Designing a minibinder against a lactococcin 972 family bacteriocin

The target is a lactococcin 972 family bacteriocin from Actinomycetes: MVVAVGLLAGAQVGAAGAWESAGMRTQYPSAGGTWEYGYYNLYLRSYYTVNKCHGSTVSKKIHGAYEKVARSIDTRGGKKSIAEIWTLNSPGLDGQYHYRVC

The starting minibinder is: GQEANRPLTRAEARRVGRETERAVRRARTRAEVNAVYDELFEQYAQVSMERDGNRVRLTFPLGDDDPVTVRFRYRVEDQ

Modelled complex:
Amino acid sequence: MVVAVGLLAGAQVGAAGAWESAGMRTQYPSAGGTWEYGYYNLYLRSYYTVNKCHGSTVSKKIHGAYEKVARSIDTRGGKKSIAEIWTLNSPGLDGQYHYRVC
Amino acid sequence: GQEANRPLTRAEARRVGRETERAVRRARTRAEVNAVYDELFEQYAQVSMERDGNRVRLTFPLGDDDPVTVRFRYRVEDQ
Repeated sequence: MVVAVGLLAGAQVGAAGAWESAGMRTQYPSAGGTWEYGYYNLYLRSYYTVNKCHGSTVSKKIHGAYEKVARSIDTRGGKKSIAEIWTLNSPGLDGQYHYRVC
Repeated sequence: GQEANRPLTRAEARRVGRETERAVRRARTRAEVNAVYDELFEQYAQVSMERDGNRVRLTFPLGDDDPVTVRFRYRVEDQ
């Protein structure tokens, strides 16, 4: 099986033992498009829009252990892929955010 | 690219879920459990996971069909 050719390029926000920082960030990946991610309004969020098949993923970890992973469907070019996890903030919460192209 | 990334069949999803369960249950440390999950998510683009204490639910969407859900428990948590 080919590893999904979507690059799991991600940004780590927050450190072990620390609270997850609130706020959305925007990046413009070399693969194209606009990647928006962060902890905002009680959701860990990863949103990606690009003009090719794509997706996004968010992981919730607590003190280094996986609690939940939400992975968007493969999303048609021009539409925003959406990956979200509802969570209260807490010490040790670590959001991991990714985008991919197909 | 998109056409090379085929969805799992129901039988394949069940097999992958059970192999993951076996690997997690063999793990002795949290790092080893995480490595099993890292490999799962790297190999299979269309799997989601939710943990509730020592219970895990893996969900494999199958397009238009009902998803495959694999549930299991494991003992490695607070080493």

All structures here are computer models, and every effect on binding is predicted from them rather than measured.

What happens when the binder takes Q43W, at a helix position with no steady target contact, and E50Y, at a strand position lying against target K68? Predicted binding is reduced. The mutant cannot be placed reliably on the target, and neither change can be singled out. The starting design remains the parent sequence, which is replaced only when a mutant improves on it.

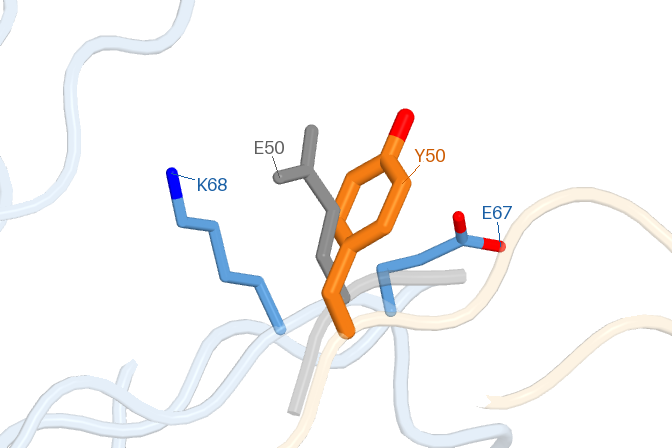
E50Y beside target E67 and K68, with the old side chain gray, the new one orange and target residues blue. These views use one predicted model apiece and draw its polar contacts as dashes; only those that persist from model to model count as bonds in the text.

How about R30H, F41Q and M49Y together? Binder R30 touches target A65 and hydrogen-bonds to the H63 backbone, F41 rests on target Y66 and V69, and M49 touches Y66 while pairing backbones with V69. The trio is predicted to be harmful. No dependable pose emerges, perhaps partly because polar glutamine replaces a hydrophobic ring.

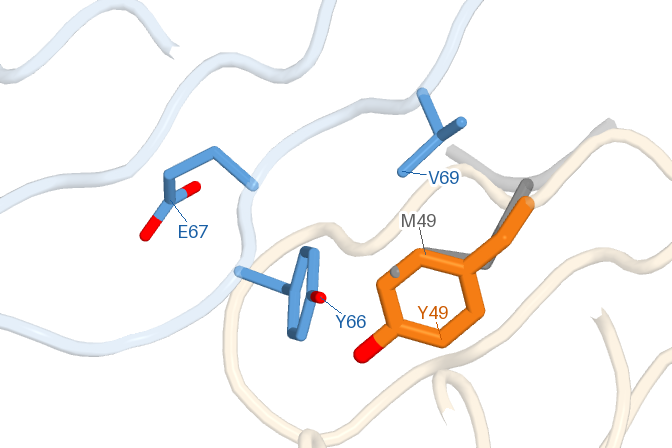
M49Y overlaid on the parent pose, near target Y66, E67 and V69.

What if M49K alters that same strand position while N34Y replaces a helix residue hydrogen-bonded to the backbone of target G64? Predicted binding is reduced, and the binder's placement becomes uncertain. A charge beside target Y66 or a bulky ring near the backbone could be responsible.

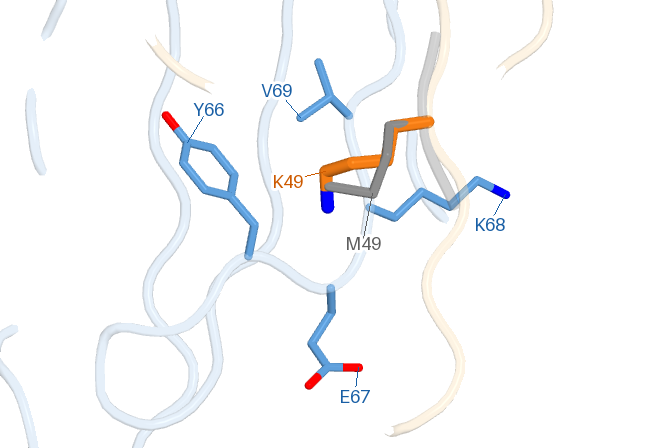
M49K overlaid on the parent pose, near target Y66 through V69.

Does P7R matter, given that this loop proline has no lasting contact with the target? Predicted binding is improved. The arginine forms a salt bridge with target D74, and the backbone of binder G1 gains a hydrogen bond to target H98. The charge pair plausibly helps tether the binder's N-terminal segment. P7R joins the parent sequence.

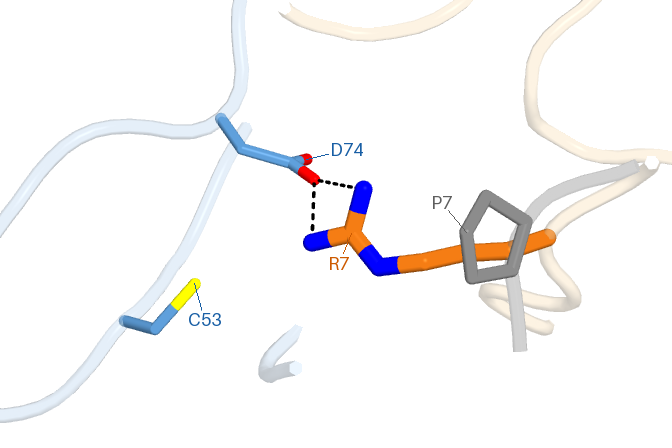
P7R near target C53 and D74, with the old binder overlaid on the new pose.

What does Q46Y do at a loop position that only grazes target R71? It is predicted to be harmful. The tyrosine lies against target D74 and hydrogen-bonds to it, and binder N5 gains a bond to the backbone of target V101. These added contacts do not explain the decline.

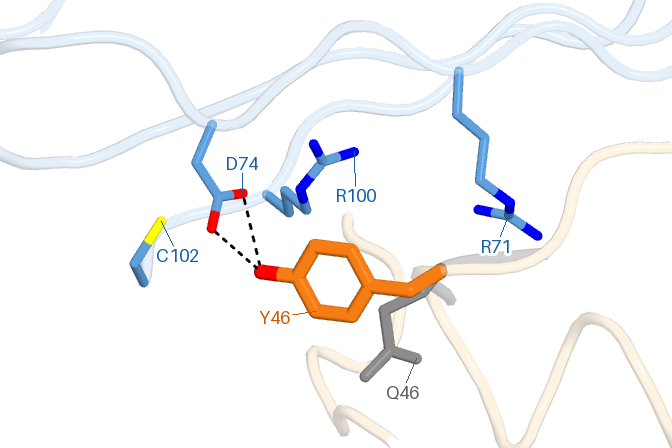
Q46Y among target R71, D74, R100 and C102.

How does N34D fare, where the asparagine bonds to the backbone of target G64? Predicted binding is greatly reduced, with no reliable pose. Aspartate is similar in shape but negatively charged and unable to donate a hydrogen bond, which suggests that this spot needs a donor.

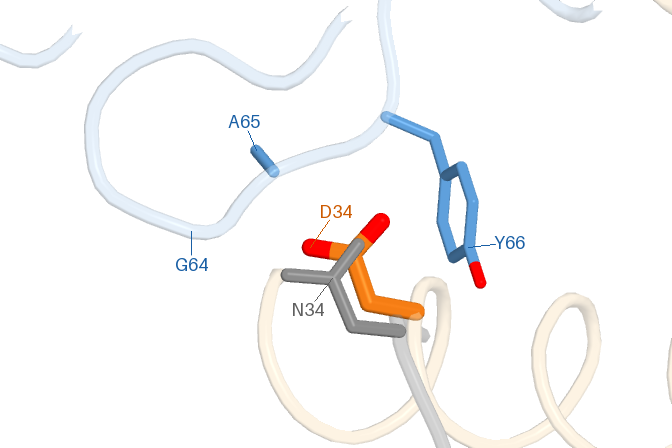
N34D beside target G64, A65 and Y66.

What follows from R30W, N34Q and D38E along one helix? In the parent sequence, R30 touches target A65, N34 bonds to the target's G64 backbone, and D38 hydrogen-bonds to target Y66. The set is predicted to be helpful and is carried forward. W30 and Q34 both rest on A65, Q34 bonds to the Y66 backbone, and E38 keeps the Y66 bond while adding a salt bridge to target K61. Elsewhere, binder Y44 and Q46 gain bonds to target R71 and D74 respectively, while binder R51 loses one to the Y66 backbone. Longer reach at 34 and 38 may help, though no change is isolated.

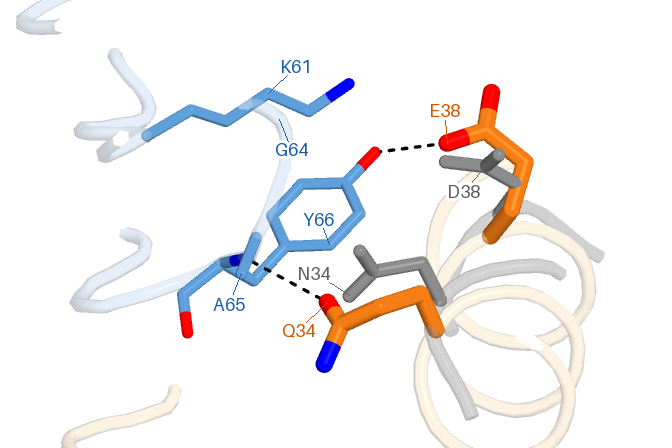
N34Q and D38E with target K61, G64, A65 and Y66.

What is the effect of Y37F, which removes the hydroxyl from a helix residue leaning on target Y66? Predicted binding is sharply reduced, and the model finds no convincing pose. The hydroxyl seems to matter, although the contacts do not show why.

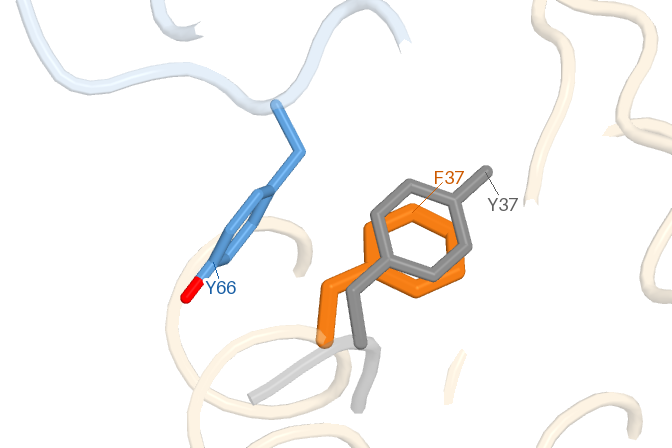
Y37F beside target Y66.

Suppose R7P replaces the salt-bridge partner of target D74 and E50D shortens the residue against target K68: what then? The pair is predicted to be very harmful. The bridge disappears and D50 only brushes target E67 and K68, though binder R51 regains its bond to the target's Y66 backbone. Undoing P7R probably contributes, leaving the share of E50D unknown.

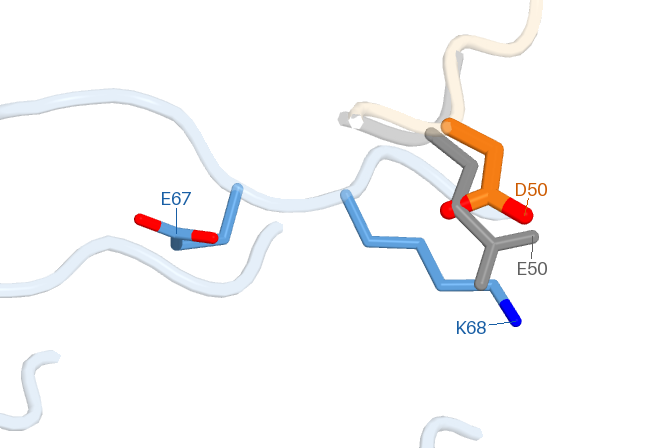
E50D beside target E67 and K68.

How does F41S turn out, where the ring covers target Y66 and V69 and the backbone bonds to target R71? Predicted binding is strongly reduced. The mutant has no trustworthy pose, likely because a small polar serine cannot cover this hydrophobic patch.

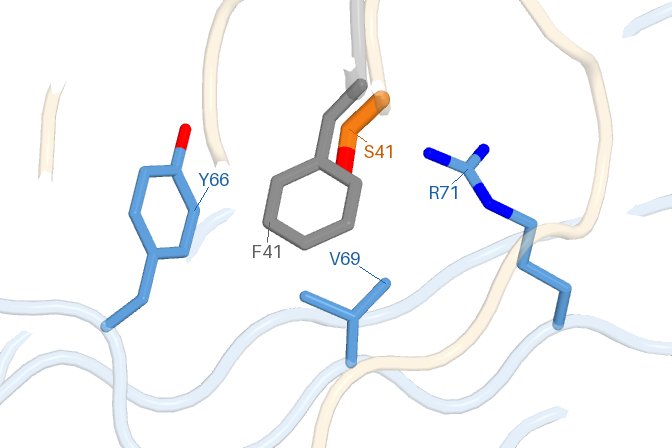
F41S overlaid on the parent pose, near target Y66, V69 and R71.

What about Q34D, replacing the glutamine that touches target A65 and bonds to the Y66 backbone? This change is predicted to be highly harmful. Aspartate hardly reaches target G64, A65 and Y66, and binder E3, W30 and Y44 lose contacts with target R100, A65 and R71 respectively. As with N34D, a missing donor is a likely cause.

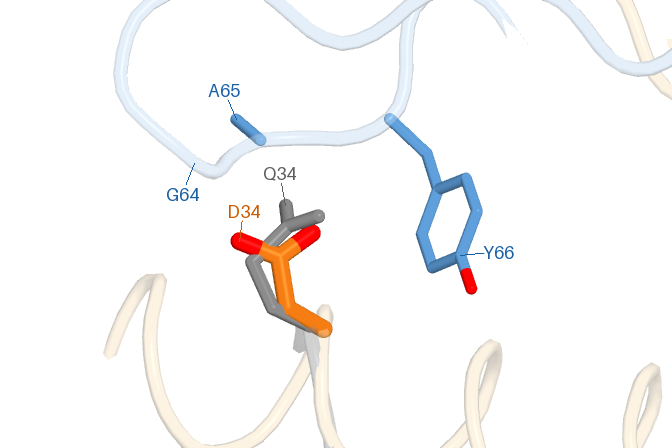
Q34D beside target G64, A65 and Y66.

How does the binder's strand respond to S48F and E50Q, where S48 skims target V69, A70 and R71, and E50 lies against target K68? Predicted binding is much reduced, and no clear pose is found. The added bulk or the loss of negative charge near K68 could be at fault.

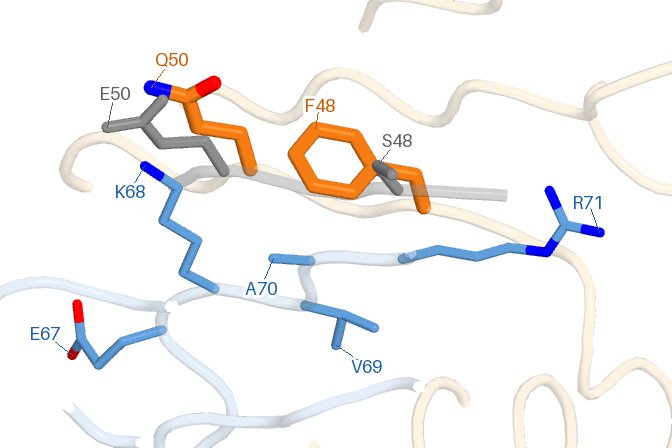
S48F and E50Q along target E67 through R71.

What comes of E38W, where glutamate pairs with target K61 and hydrogen-bonds to Y66? It is predicted to be severely harmful, leaving the pose unresolved. Tryptophan cannot form the salt bridge and may also be too large here.

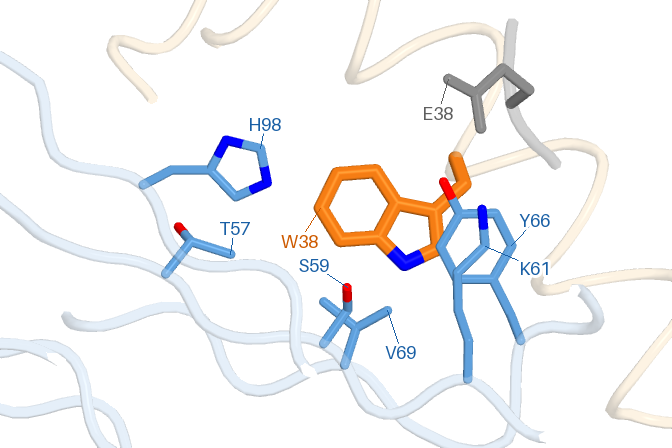
E38W with nearby target residues including K61, Y66 and V69.

What if Y37F is combined with M49L? Both old residues touch target Y66, and M49 also contacts target E67 and pairs backbones with V69. Predicted binding is greatly reduced, without a reliable pose. Y37F alone has a similar effect, so this mutant says little about leucine.

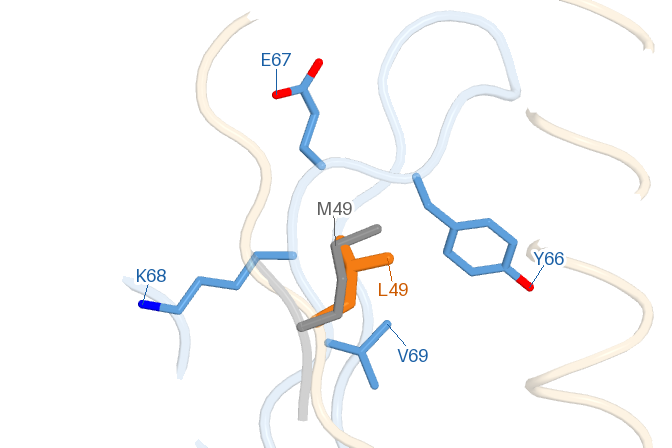
M49L beside target Y66 through V69.

Where do F41Y and E50A lead, altering the ring on target Y66 and V69 and the glutamate against target K68? Together they are predicted to be very harmful, and the binder's position is uncertain. A hydroxyl may suit the hydrophobic patch poorly, or alanine may give up a useful attraction to lysine.

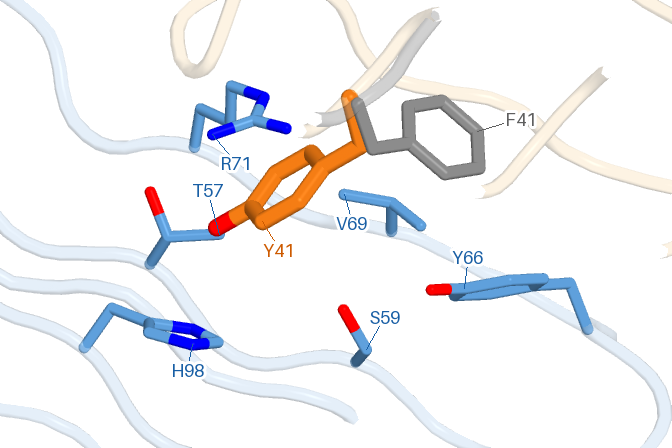
F41Y overlaid on the parent pose, with target residues including Y66, V69 and R71.

What happens with Q34M, at the residue that rests on target A65 and bonds to the Y66 backbone? Predicted binding is sharply reduced. Methionine keeps the A65 contact but loses the hydrogen bond. Binder Y44 and Q46 also lose their bonds to target R71 and D74, while binder R51 gains one to the Y66 backbone. Since methionine is neutral and similar in length, the amide appears to be what counts.

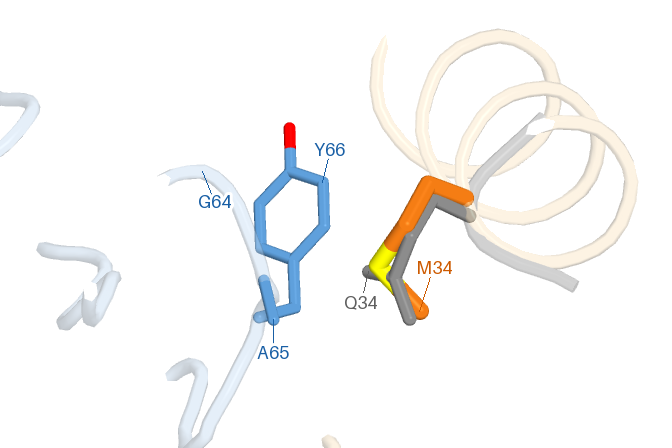
Q34M beside target G64, A65 and Y66.

How do A45G and S48E fare, when the A45 backbone bonds to target R71 and S48 only skims target V69 through R71? Predicted binding is improved, and both enter the parent sequence. G45 has no steady contact, but E48 lies against R71, where its negative charge may be welcome. Binder N5 now bonds to R71, while binder E3 and Y44 lose their links to it. Binder Q46 trades its bond to target D74 for contact with T57 and a bond to S59. Either change could drive this rearrangement.

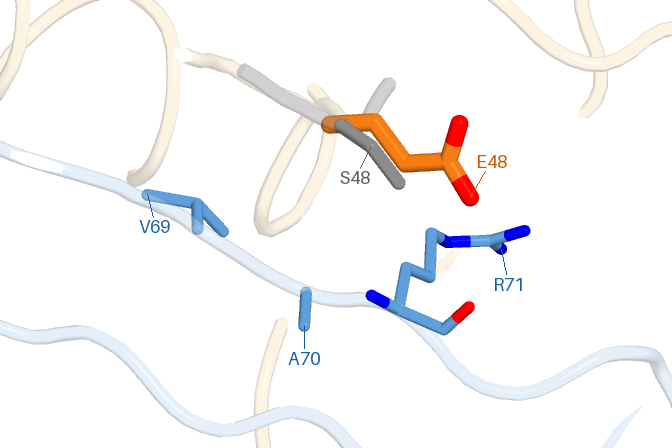
S48E beside target V69, A70 and R71.

What if Y37F and F41Y move a hydroxyl between two rings that both touch target Y66, the second also touching V69? The swap is predicted to be strongly harmful. Both rings keep their partners, so the contacts do not explain the result, though it agrees with the earlier Y37F mutants.

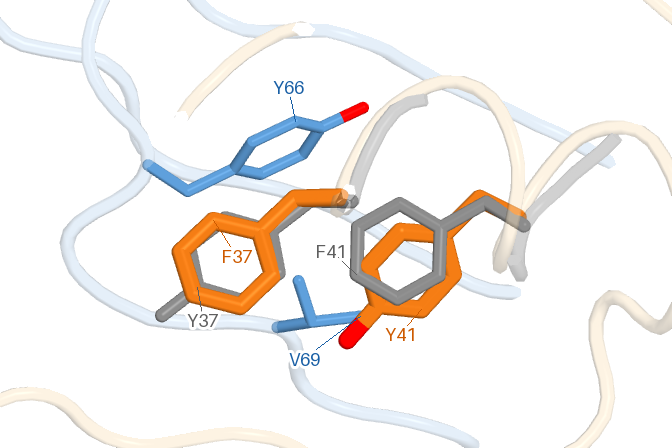
F41Y and Y37F with target Y66 and V69.

What results from Q43R, at a position without steady target contact, and M49L, where methionine rests on target Y66 and V69 and pairs backbones with V69? The pair is predicted to be helpful and is kept. L49 preserves those contacts, and R43 makes no steady ones. Binder Q46 loses its bond to target S59 and gains a backbone bond to R71. Leucine may fit more snugly, or arginine may stabilize the helix, but the contacts do not decide the matter.

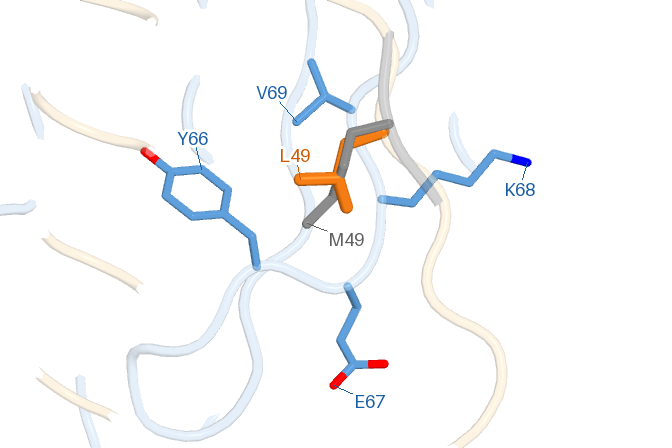
M49L with target Y66, E67, K68 and V69.

That mutant is the best design overall. It carries P7R, R30W, N34Q, D38E, Q43R, A45G, S48E and M49L, and its predicted binding is greatly improved over the start: GQEANRRLTRAEARRVGRETERAVRRARTWAEVQAVYEELFERYGQVELERDGNRVRLTFPLGDDDPVTVRFRYRVEDQ

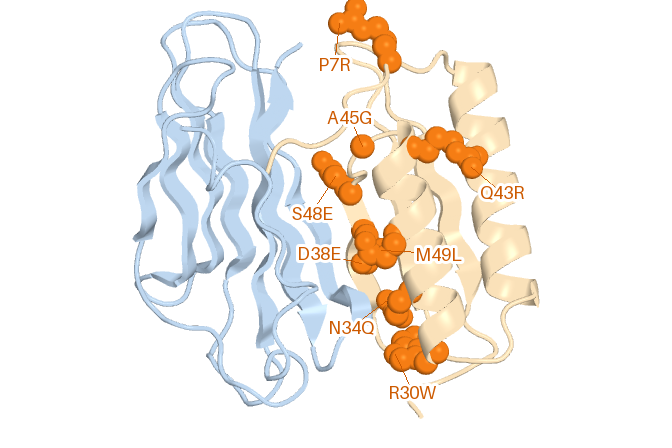
The final complex, with the target pale blue, the binder pale orange and side chains that differ from the start as orange spheres.

The predictions favor a binder that surrounds target Y66 and V69 with tyrosine at 37, phenylalanine at 41 and a nonpolar side chain such as leucine at 49. Beside this patch, they favor an amide at 34 that bonds to the target backbone and an acid at 38, with glutamate reaching target K61. The binder's strand pairs with target V69 and E67 through L49 and R51, while binder W30 rests on target A65 and binder E48 on target R71. The binder's first few residues run along target Y97 through V101. Arginine is favored over proline at binder position 7, although its salt bridge is absent from the final modelled interface.

The predictions disfavor aspartate or methionine at binder position 34, phenylalanine at 37, tryptophan at 38, serine at 41 and tyrosine at 46. They also suggest keeping binder E50, though it is only ever replaced alongside another change.